Side-chain replacements in an antibody Fv directed at SdhE

The starting design is an antibody Fv that sits across helices and an adjoining loop of the FAD assembly factor SdhE from Reyranella sp. All structures and binding outcomes here are in silico predictions, judged by a model's score for the interface.

Target: MSADTDLETRRKRLLYRSTYRGNKENDILLGQFARAHLGEFGAAELDQYERLLAVGDNDIYDWVSGKVEVPADQDSPVVRKLLAFRVRF

Starting design: VH: QVQLVQSGAEVKETGESLNISCKVSGNSLVHSIFSWVRQMPGNGLEWMGRISSYNGDTNYRPSFQGHVTISADKSTSTAYLQWRSLKASDTAMYYCARVPSYNSDNYEDPDPDIIWGQGTMVTVSS VL: EIVMTQSPLTLPVTPGAPASISCRSSQSDYESSDQSIADWYLQKPGQSPQLLIYLTDSLYSGVPDRFSGSGSGTDFTLKISRVEAEDVGVYYCMQDFLYDDFGQGTRLEIK

The two are predicted to dock like this:
């Protein structure tokens, strides 16, 4: 399996994970975000996104709603793109 | 080999209640997302809604909101579709489908793992 | 809701011949990228639906490689390079935006 095939396979798996977390609001948010952006992500952005997917649903909600600032150790270009993303419900 | 096993066929009358089930055979510890899909006789597939066994969150197609209730029991890895008052137009085949939910606690690099139940035929006579 | 429109609705095919099924979404499921997302299902006679293609072009485990998917924007295509008798059934495209919106189905028949 080539490096390009591995990267594309990784994008598809992360896209799937974005839709099926089990939290209604975050599945919609992250599913739409992944559909809009994951195709343009290289390895570094995919690393940042995978770390974001490891974050709990309450924390993601608190960040996106503006209730809690993103901690410095969680801040990244991908997280900033998520905060700017306009989800449709 | 993991399977979804649905409860048996039902013959009911208009106005009766009904609860049909969909159970994952095998390991019940995995959080799951269950969907219910209706197929009226001679027609295509129609998604009704889903539930996460992780937190009980539901998402309904608006045309089914208020007519059916989707629920789940995490301890038995079972999803339910329930009517309080059946209509003749509820006559259909009902499928459940299940995926494991993928969050921070489960998988680093999962493949899709969707499985479908065998279907439950519901016949509602007036 | 998204309306998924399939074409053709009935597809008679000679065994061994290629087949192609089109599906069009009433709207894009994203705004900032050209990437298209739809799934394809097959329901064989008397059976439950089964996943063939997910995420537009990814082959589901156990599905023969004569099946392929493609698409972008609002247009999606399922192709079968050589139709076999076991391929008979109804094919559905589906897009998962707010709800799982299935197309109306394409009945593939061997003639």
């Amino acid at each position: 399996m080539s490096a390009d095939t591995d990267l594309e396979t990784r994008r598809k798996r992360l896209l799937y994970r974005s839709t099926y977390r089990g939290n209604k609001e975050n599945d919609i948010l992250l599913g739409q975000f992944a559909r809009a952006h994951l195709g343009e992500f290289g390895a570094a952005e995919l690393d940042q996104y995978e770390r974001l997917l490891a974050v709990g649903d309450n924390d993601i909600y608190d960040w996106v709603s503006g209730k809690v600032e993103v901690p410095a150790d969680q801040d990244s270009p991908v997280v900033r793109k998520l905060l700017a993303f306009r989800v449709r419900f | 080999q993991v399977q979804l096993v649905q409860s048996g066929a039902e013959v009911k009358e208009t106005g009766e209640s009904l609860n049909i089930s969909c159970k994952v055979s095998g390991n019940s510890l995995v959080h799951s997302i269950f969907s219910w899909v209706r197929q009226m006789p001679g027609n295509g597939l129609e998604w009704m809604g889903r539930i996460s066994s992780y937190n009980g969150d539901t998402n309904y197609r608006p045309s089914f909101q208020g007519h059916v209730t989707i629920s789940a029991d995490k301890s038995t890895s079972t999803a339910y579709l329930q009517w309080r008052s059946l209509k003749a137009s509820d006559t259909a085949m009902y499928y459940c489908a299940r995926v494991p939910s993928y969050n921070s606690d489960n998988y680093e690099d999962p493949d899709p793992d969707i499985i479908w139940g065998q279907g439950t035929m519901v016949t509602v006579s007036s | 809701e998204i309306v998924m429109t399939q074409s053709p609705l009935t597809l008679p095919v000679t065994p061994g011949a290629p087949a192609s099924i089109s599906c069009r979404s009433s709207q894009s499921d994203y705004e900032s990228s050209d990437q298209s997302i739809a799934d394809w299902y097959l329901q064989k006679p008397g059976q439950s639906p089964q996943l063939l293609i997910y995420l537009t072009d990814s082959l589901y485990s156990g599905v023969p490689d004569r099946f392929s998917g493609s698409g972008s924007g609002t247009d999606f295509t399922l192709k079968i390079s050589r139709v076999e008798a076991e391929d008979v059934g109804v094919y559905y495209c589906m897009q998962d935006f707010l709800y799982d919106d299935f197309g109306q189905g394409t009945r593939l028949e061997i003639k």

Binder residues are marked HC (heavy chain) or LC (light chain) and numbered sequentially along each chain; unmarked residues belong to the target. The heavy chain covers the loop from Tyr20 to Lys24, and its CDR-H3 extends over Arg13, Tyr16 and Arg17. The light chain meets Lys12, Leu15 and the helical surface around Arg35. Each variant is made from, and compared with, the best design so far, called the incumbent.

1. LC Asp96 to His, in CDR-L3, is superior by the score. The aspartate only grazes Thr19, Tyr20 and Arg35, whereas histidine hydrogen-bonds to the Thr19 backbone and packs against Tyr20. A ring with polar nitrogens can do both jobs at once, which probably explains the gain. This variant becomes the incumbent.

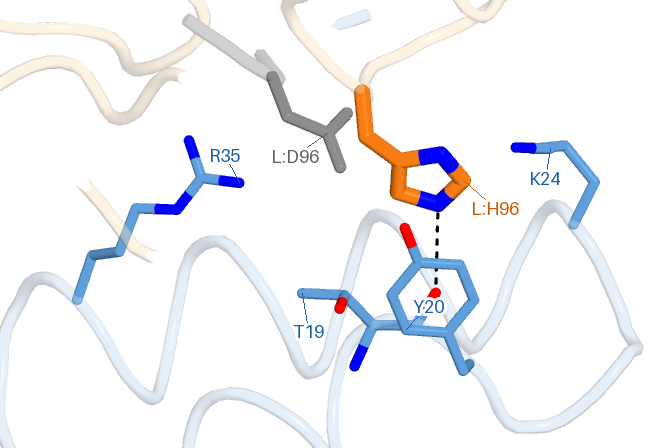
LC Asp96 to His beside Thr19, Tyr20, Lys24 and Arg35, with the old side chain gray, the new one orange and target residues blue. Only one of the repeated predictions is pictured each time, with dashes for its possible hydrogen bonds; the text follows the consensus of the predictions, so the two can differ.

2. With HC Tyr102 to Asp, in CDR-H3, computed binding goes down. Tyrosine lies against Tyr16, Arg17 and Tyr20 and shares a main-chain hydrogen bond with Tyr20. Aspartate keeps no stable contact, and neighboring HC Ser101 loses its bond to the Arg21 backbone. Despite the nearby arginines, a small, strongly hydrated carboxylate seems a poor substitute for the packing surface.

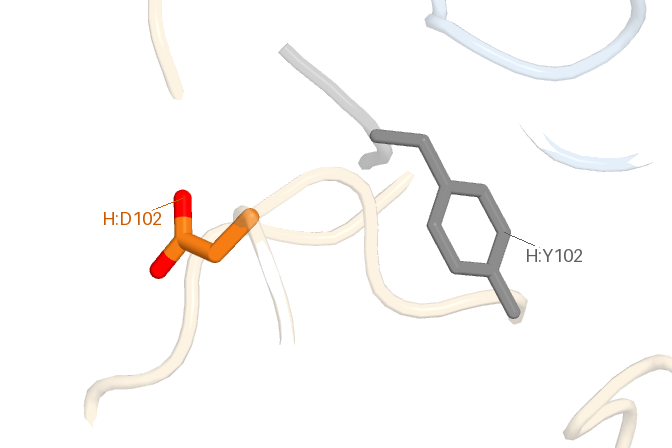
HC Tyr102 to Asp, with the old binder superimposed on the new pose and no target residue near enough to draw.

3. LC Gln35 to Ile, in CDR-L1, is computed to be favorable. Glutamine makes no lasting contact, while isoleucine packs against Arg11 and Lys12, presumably using the hydrocarbon stems of these charged residues. That appears to outweigh the loss of a salt bridge between LC Asp29 and Arg35. The replacement is carried forward.

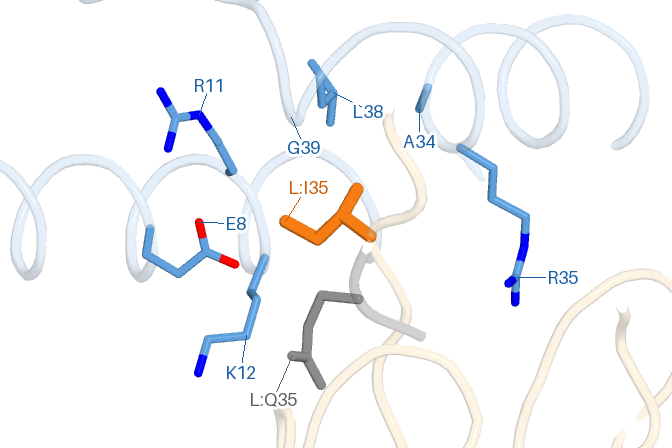
LC Gln35 to Ile near Arg11, Lys12, Arg35 and Leu38, with the old binder superimposed on the new pose.

4. HC Val99 to Gln, in CDR-H3, is markedly inferior by the score. Valine packs against Tyr20; glutamine trades this for a hydrogen bond to that residue's backbone. Hydrogen bonds from HC Ser101 to Arg21 and from HC Asn59 to Lys24 also disappear. One new polar contact apparently cannot repay the loss of a compact nonpolar fit.

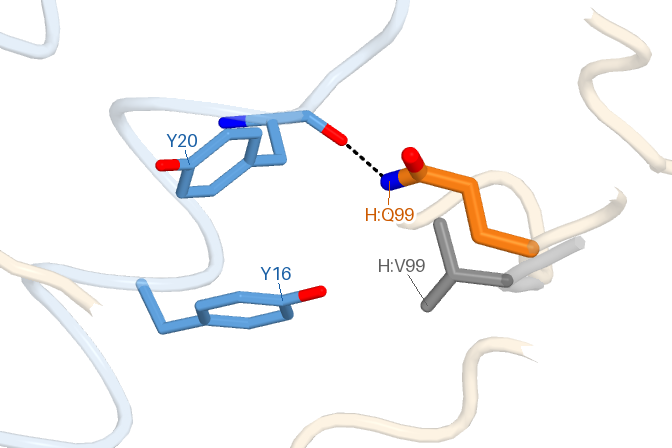
HC Val99 to Gln beside Tyr16 and Tyr20.

5. HC Asn59 to Thr (CDR-H2), HC Tyr102 to Thr and LC Asp34 to Trp (CDR-L1) are made together, and computed binding goes up. HC Thr102 retains the tyrosine's contacts and adds hydrogen bonds to the backbones of Arg17, Tyr20 and Arg21. LC Trp34 spreads over Gln32, Arg35, Ala36 and Arg88, where aspartate had no steady partner. HC Thr59 largely gives up the asparagine's hold on Lys24. The hydroxyl and the broad indole are both plausible contributors, but their effects cannot be separated. All three replacements enter the incumbent.

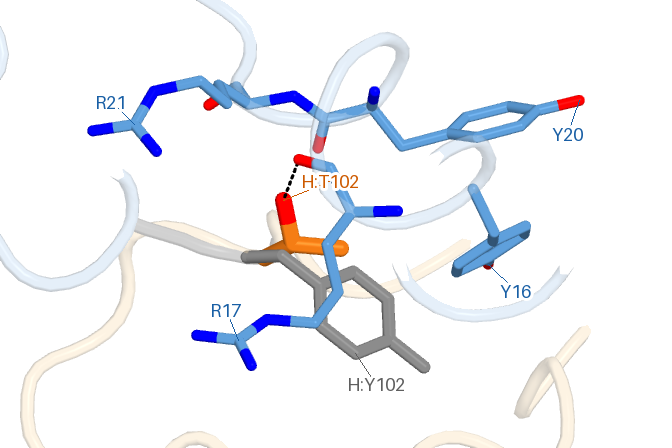
HC Tyr102 to Thr beside Tyr16, Arg17, Tyr20 and Arg21.

6. HC Pro110 to Ala, in CDR-H3, leaves the score essentially unchanged. Proline packs against Tyr16, whereas alanine merely brushes Arg13. This ring contact seems dispensable, perhaps because other residues also cover Tyr16. The incumbent stands.

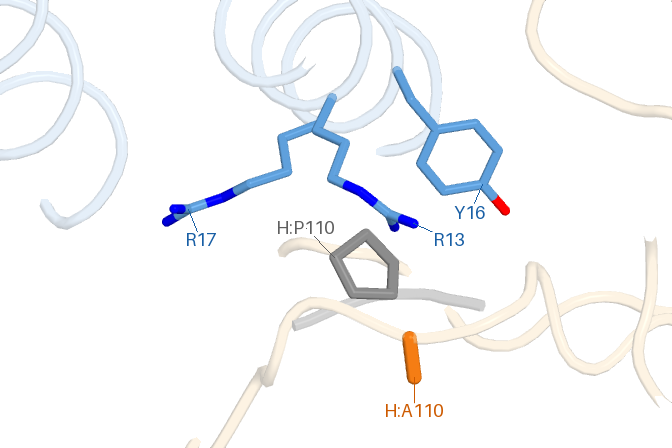
HC Pro110 to Ala near Arg13, Tyr16 and Arg17.

7. Combining HC Thr59 to Asn, HC Thr102 to His and LC Trp34 to Gly is computed to be strongly unfavorable. Asparagine recovers packing on Lys24. Histidine keeps the main-chain bond to Tyr20 but lacks threonine's three additional hydrogen bonds, and glycine leaves only faint contact where the indole lay. Since the incumbent's predecessor also had HC Asn59, suspicion falls mainly on the other two replacements, without distinguishing them.

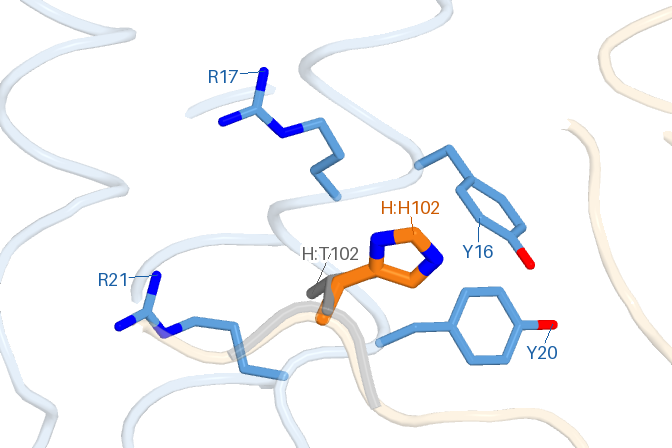
HC Thr102 to His beside Tyr16, Arg17, Tyr20 and Arg21.

8. LC Ile35 to Ser is inferior by the score. In the present incumbent, isoleucine packs against Leu15 and Leu38 and forms a main-chain hydrogen bond with Arg35. Serine only rests against Arg35, while LC Trp34 shifts toward the two leucines and leaves Gln32. A small polar group is probably inadequate for this hydrophobic patch.

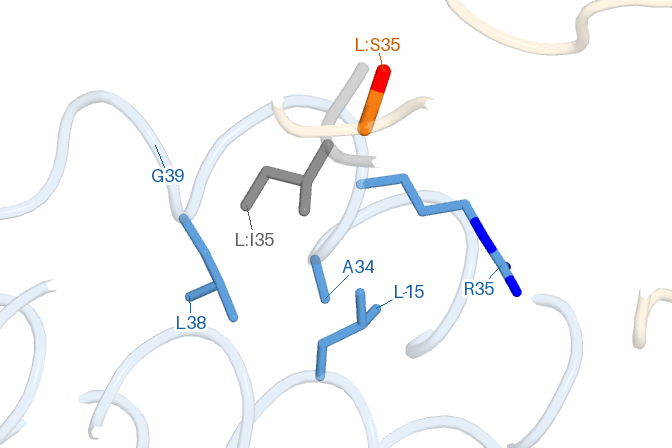
LC Ile35 to Ser near Leu15, Arg35 and Leu38.

9. For HC Asn103 to Asp and HC Tyr107 to Phe, both in CDR-H3, together with framework LC Tyr54 to Phe, computed binding goes down sharply. Asparagine packs on Arg21 and hydrogen-bonds to target Asp57; aspartate barely reaches either. HC Phe107 keeps the contact with Arg17 and adds Leu53, while LC Phe54 loses a marginal contact with Arg13. Exchanging a hydrogen-bond donor for a negative charge next to target Asp57 is a likely cause, though it is not tested alone.

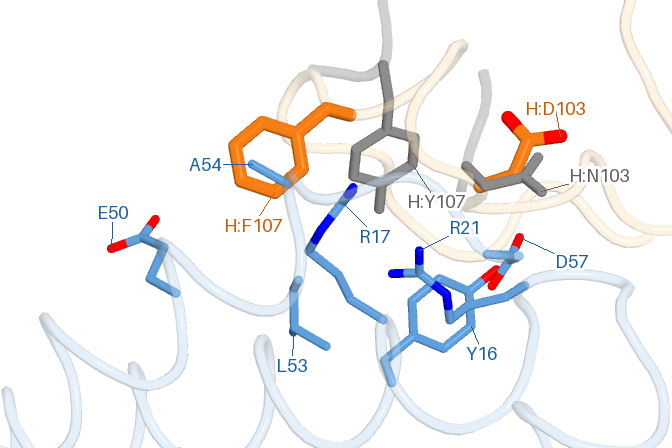
HC Asn103 to Asp and HC Tyr107 to Phe near Arg17, Arg21, Leu53 and target Asp57.

10. HC Asn55 to Ser, in CDR-H2, is computed to be unfavorable. Both side chains hydrogen-bond to the Gly22 backbone, and elsewhere only the packing of LC Glu31 on Arg88 is lost. The contacts offer no clear explanation.

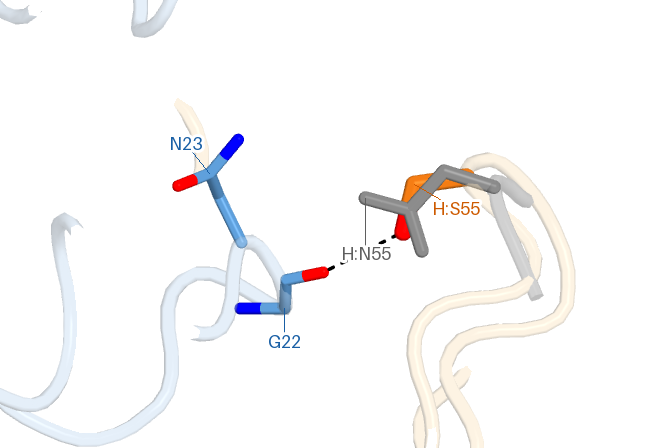
HC Asn55 to Ser beside Gly22 and Asn23.

11. LC His96 to Leu is far inferior by the score. In the incumbent, histidine packs against Thr19 and Tyr20 and hydrogen-bonds to both, while its backbone bonds to Arg35. Leucine scarcely touches Tyr20, and LC Leu98 also loses Ile28. The site appears to need polar groups as well as bulk.

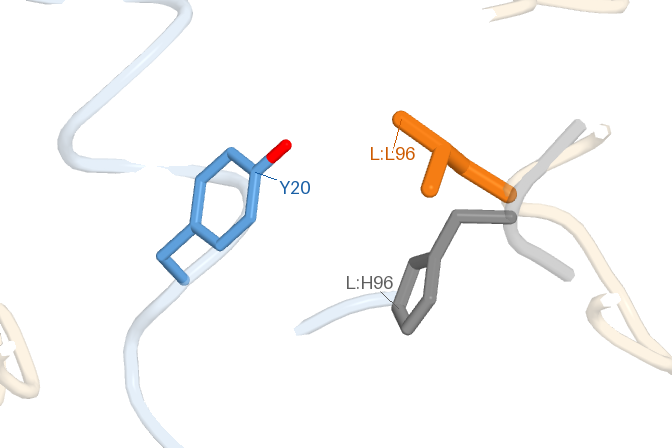
LC His96 to Leu beside Tyr20, with the old binder superimposed on the new pose.

12. On changing HC Thr58 to Met, in CDR-H2, computed binding goes down. The position bonds to Lys24 through its backbone, and methionine preserves that bond. Some light-chain contacts lapse, including LC Ile35 with Leu38, so the effect may be indirect; the local contacts do not account for it.

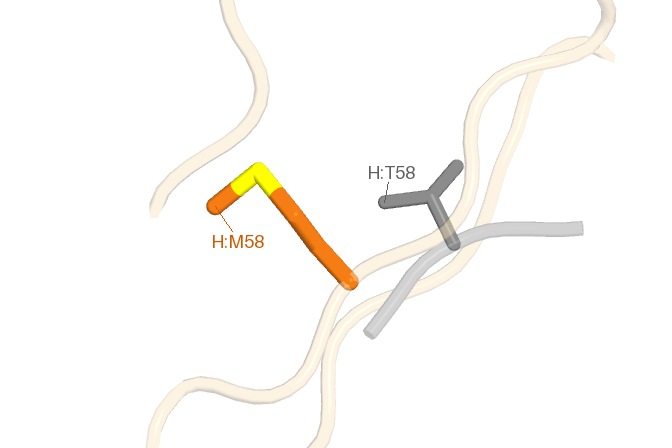
HC Thr58 to Met, with no target residue near enough to draw.

13. HC Pro112 to Val, in CDR-H3, is about level by the score. Both small nonpolar side chains pack against Tyr16, and the incumbent is retained. LC Glu31 stops packing on Arg88 here too, suggesting that this contact alone matters little.

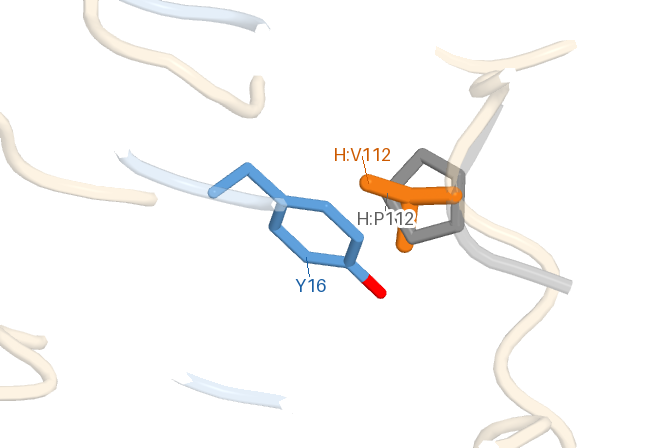
HC Pro112 to Val beside Tyr16.

14. HC Asp109 to Tyr (CDR-H3), HC Pro110 to Gln and LC His96 to Val are jointly computed to be unfavorable. Tyrosine exchanges a salt bridge with Arg13 for packing on Arg13 and Tyr16, and glutamine makes no stable contact. Valine still meets Tyr20 but cannot supply histidine's side-chain hydrogen bonds. That loss agrees with variant 11, although the other replacements may share responsibility.

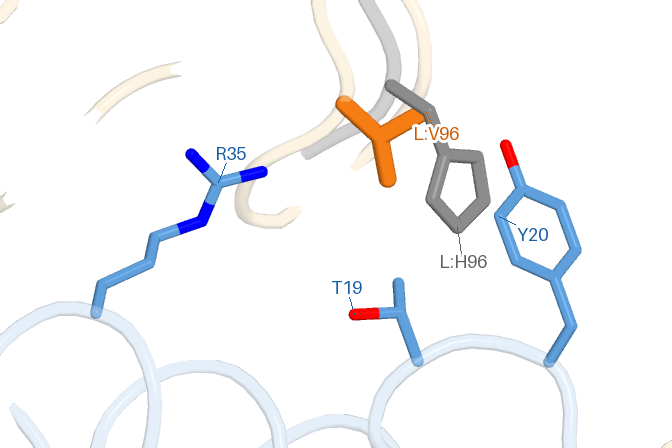
LC His96 to Val near Thr19, Tyr20 and Arg35.

15. The variant with HC Asp57 to Leu (CDR-H2), LC Tyr30 to Glu (CDR-L1) and LC Leu55 to Ile (CDR-L2) is inferior by the score. HC Leu57 forfeits the aspartate's packing and hydrogen bond at Lys24, and LC Glu30 loses contacts that were already slight. LC Ile55 adds Tyr16 to its packing partners but drops a backbone bond to Lys12. The weakened polar attachment to the two lysines may explain the result.

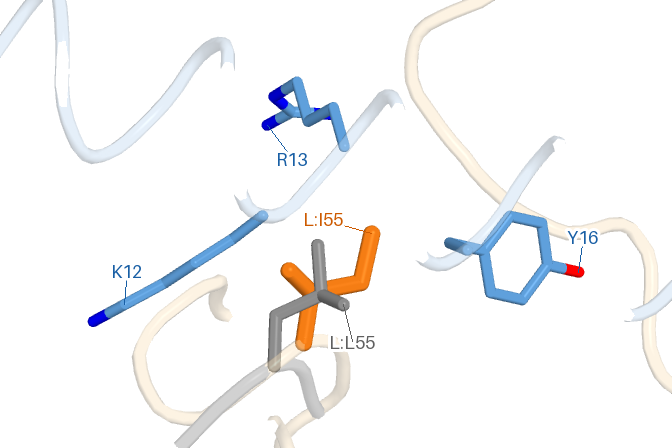
LC Leu55 to Ile beside Lys12, Arg13 and Tyr16.

16. With LC Ile35 to Phe, LC Leu55 to Met and LC Asp57 to Val (CDR-L2), computed binding goes down. Phenylalanine packs on Arg11, Lys12 and Leu15 but loses Leu38 and the main-chain bond to Arg35. Methionine gains Tyr16 while losing the backbone bond to Lys12, and valine substitutes packing for a salt bridge with that lysine. Added hydrophobic surface seems not to compensate for these polar contacts, though no single replacement can be blamed.

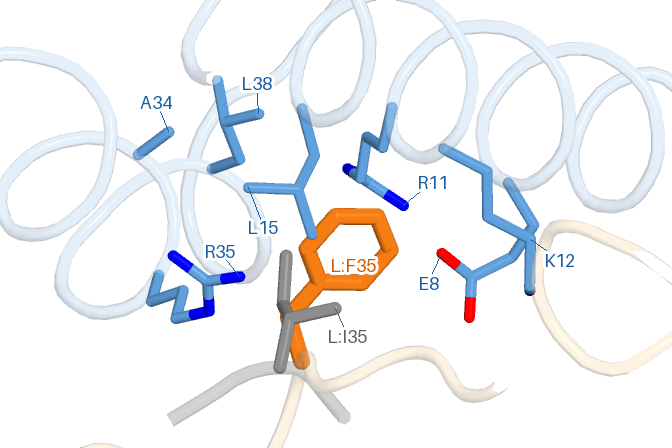
LC Ile35 to Phe near Arg11, Lys12, Leu15, Arg35 and Leu38.

The best design overall is variant 5, which carries HC Thr59, HC Thr102, LC Trp34, LC Ile35 and LC His96. It is far superior to the starting design by the score, and its interface is predicted with confidence.

Final design: VH: QVQLVQSGAEVKETGESLNISCKVSGNSLVHSIFSWVRQMPGNGLEWMGRISSYNGDTTYRPSFQGHVTISADKSTSTAYLQWRSLKASDTAMYYCARVPSTNSDNYEDPDPDIIWGQGTMVTVSS VL: EIVMTQSPLTLPVTPGAPASISCRSSQSDYESSWISIADWYLQKPGQSPQLLIYLTDSLYSGVPDRFSGSGSGTDFTLKISRVEAEDVGVYYCMQHFLYDDFGQGTRLEIK

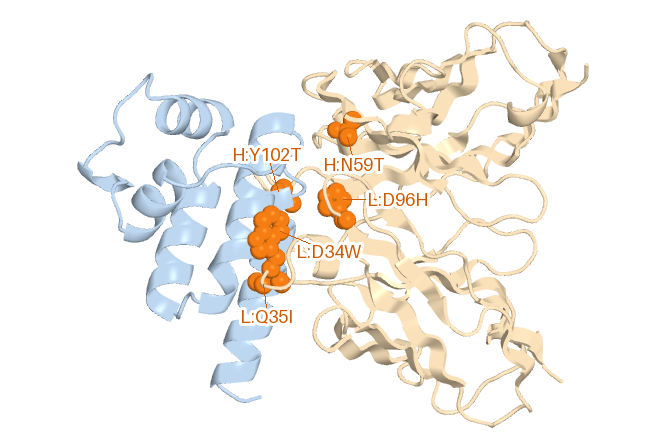
The final complex, with the target pale blue, the binder pale orange and side chains that differ from the start as orange spheres.

The predictions favor a binder that surrounds Tyr20 and hydrogen-bonds to the exposed backbone around it. The clearest preferences are a polar ring, histidine, at LC 96, a compact nonpolar valine at HC 99, and isoleucine at LC 35 against Leu15 and Leu38. Threonine at HC 102 and tryptophan at LC 34 are favored as part of a group. Asparagine at HC 55 and threonine at HC 58 are preferred for unclear reasons. Evidence from combined replacements supports keeping a neutral hydrogen-bond donor at HC 103 and aspartates at HC 57, HC 109 and LC 57, facing Lys24, Arg13 and Lys12 respectively. HC 110 and HC 112 tolerate the small nonpolar alternatives tried. The predictions disfavor aspartate at HC 102 and probably HC 103, polar side chains at the packing positions HC 99 and LC 35, and aliphatic side chains in place of the hydrogen-bonding ring at LC 96.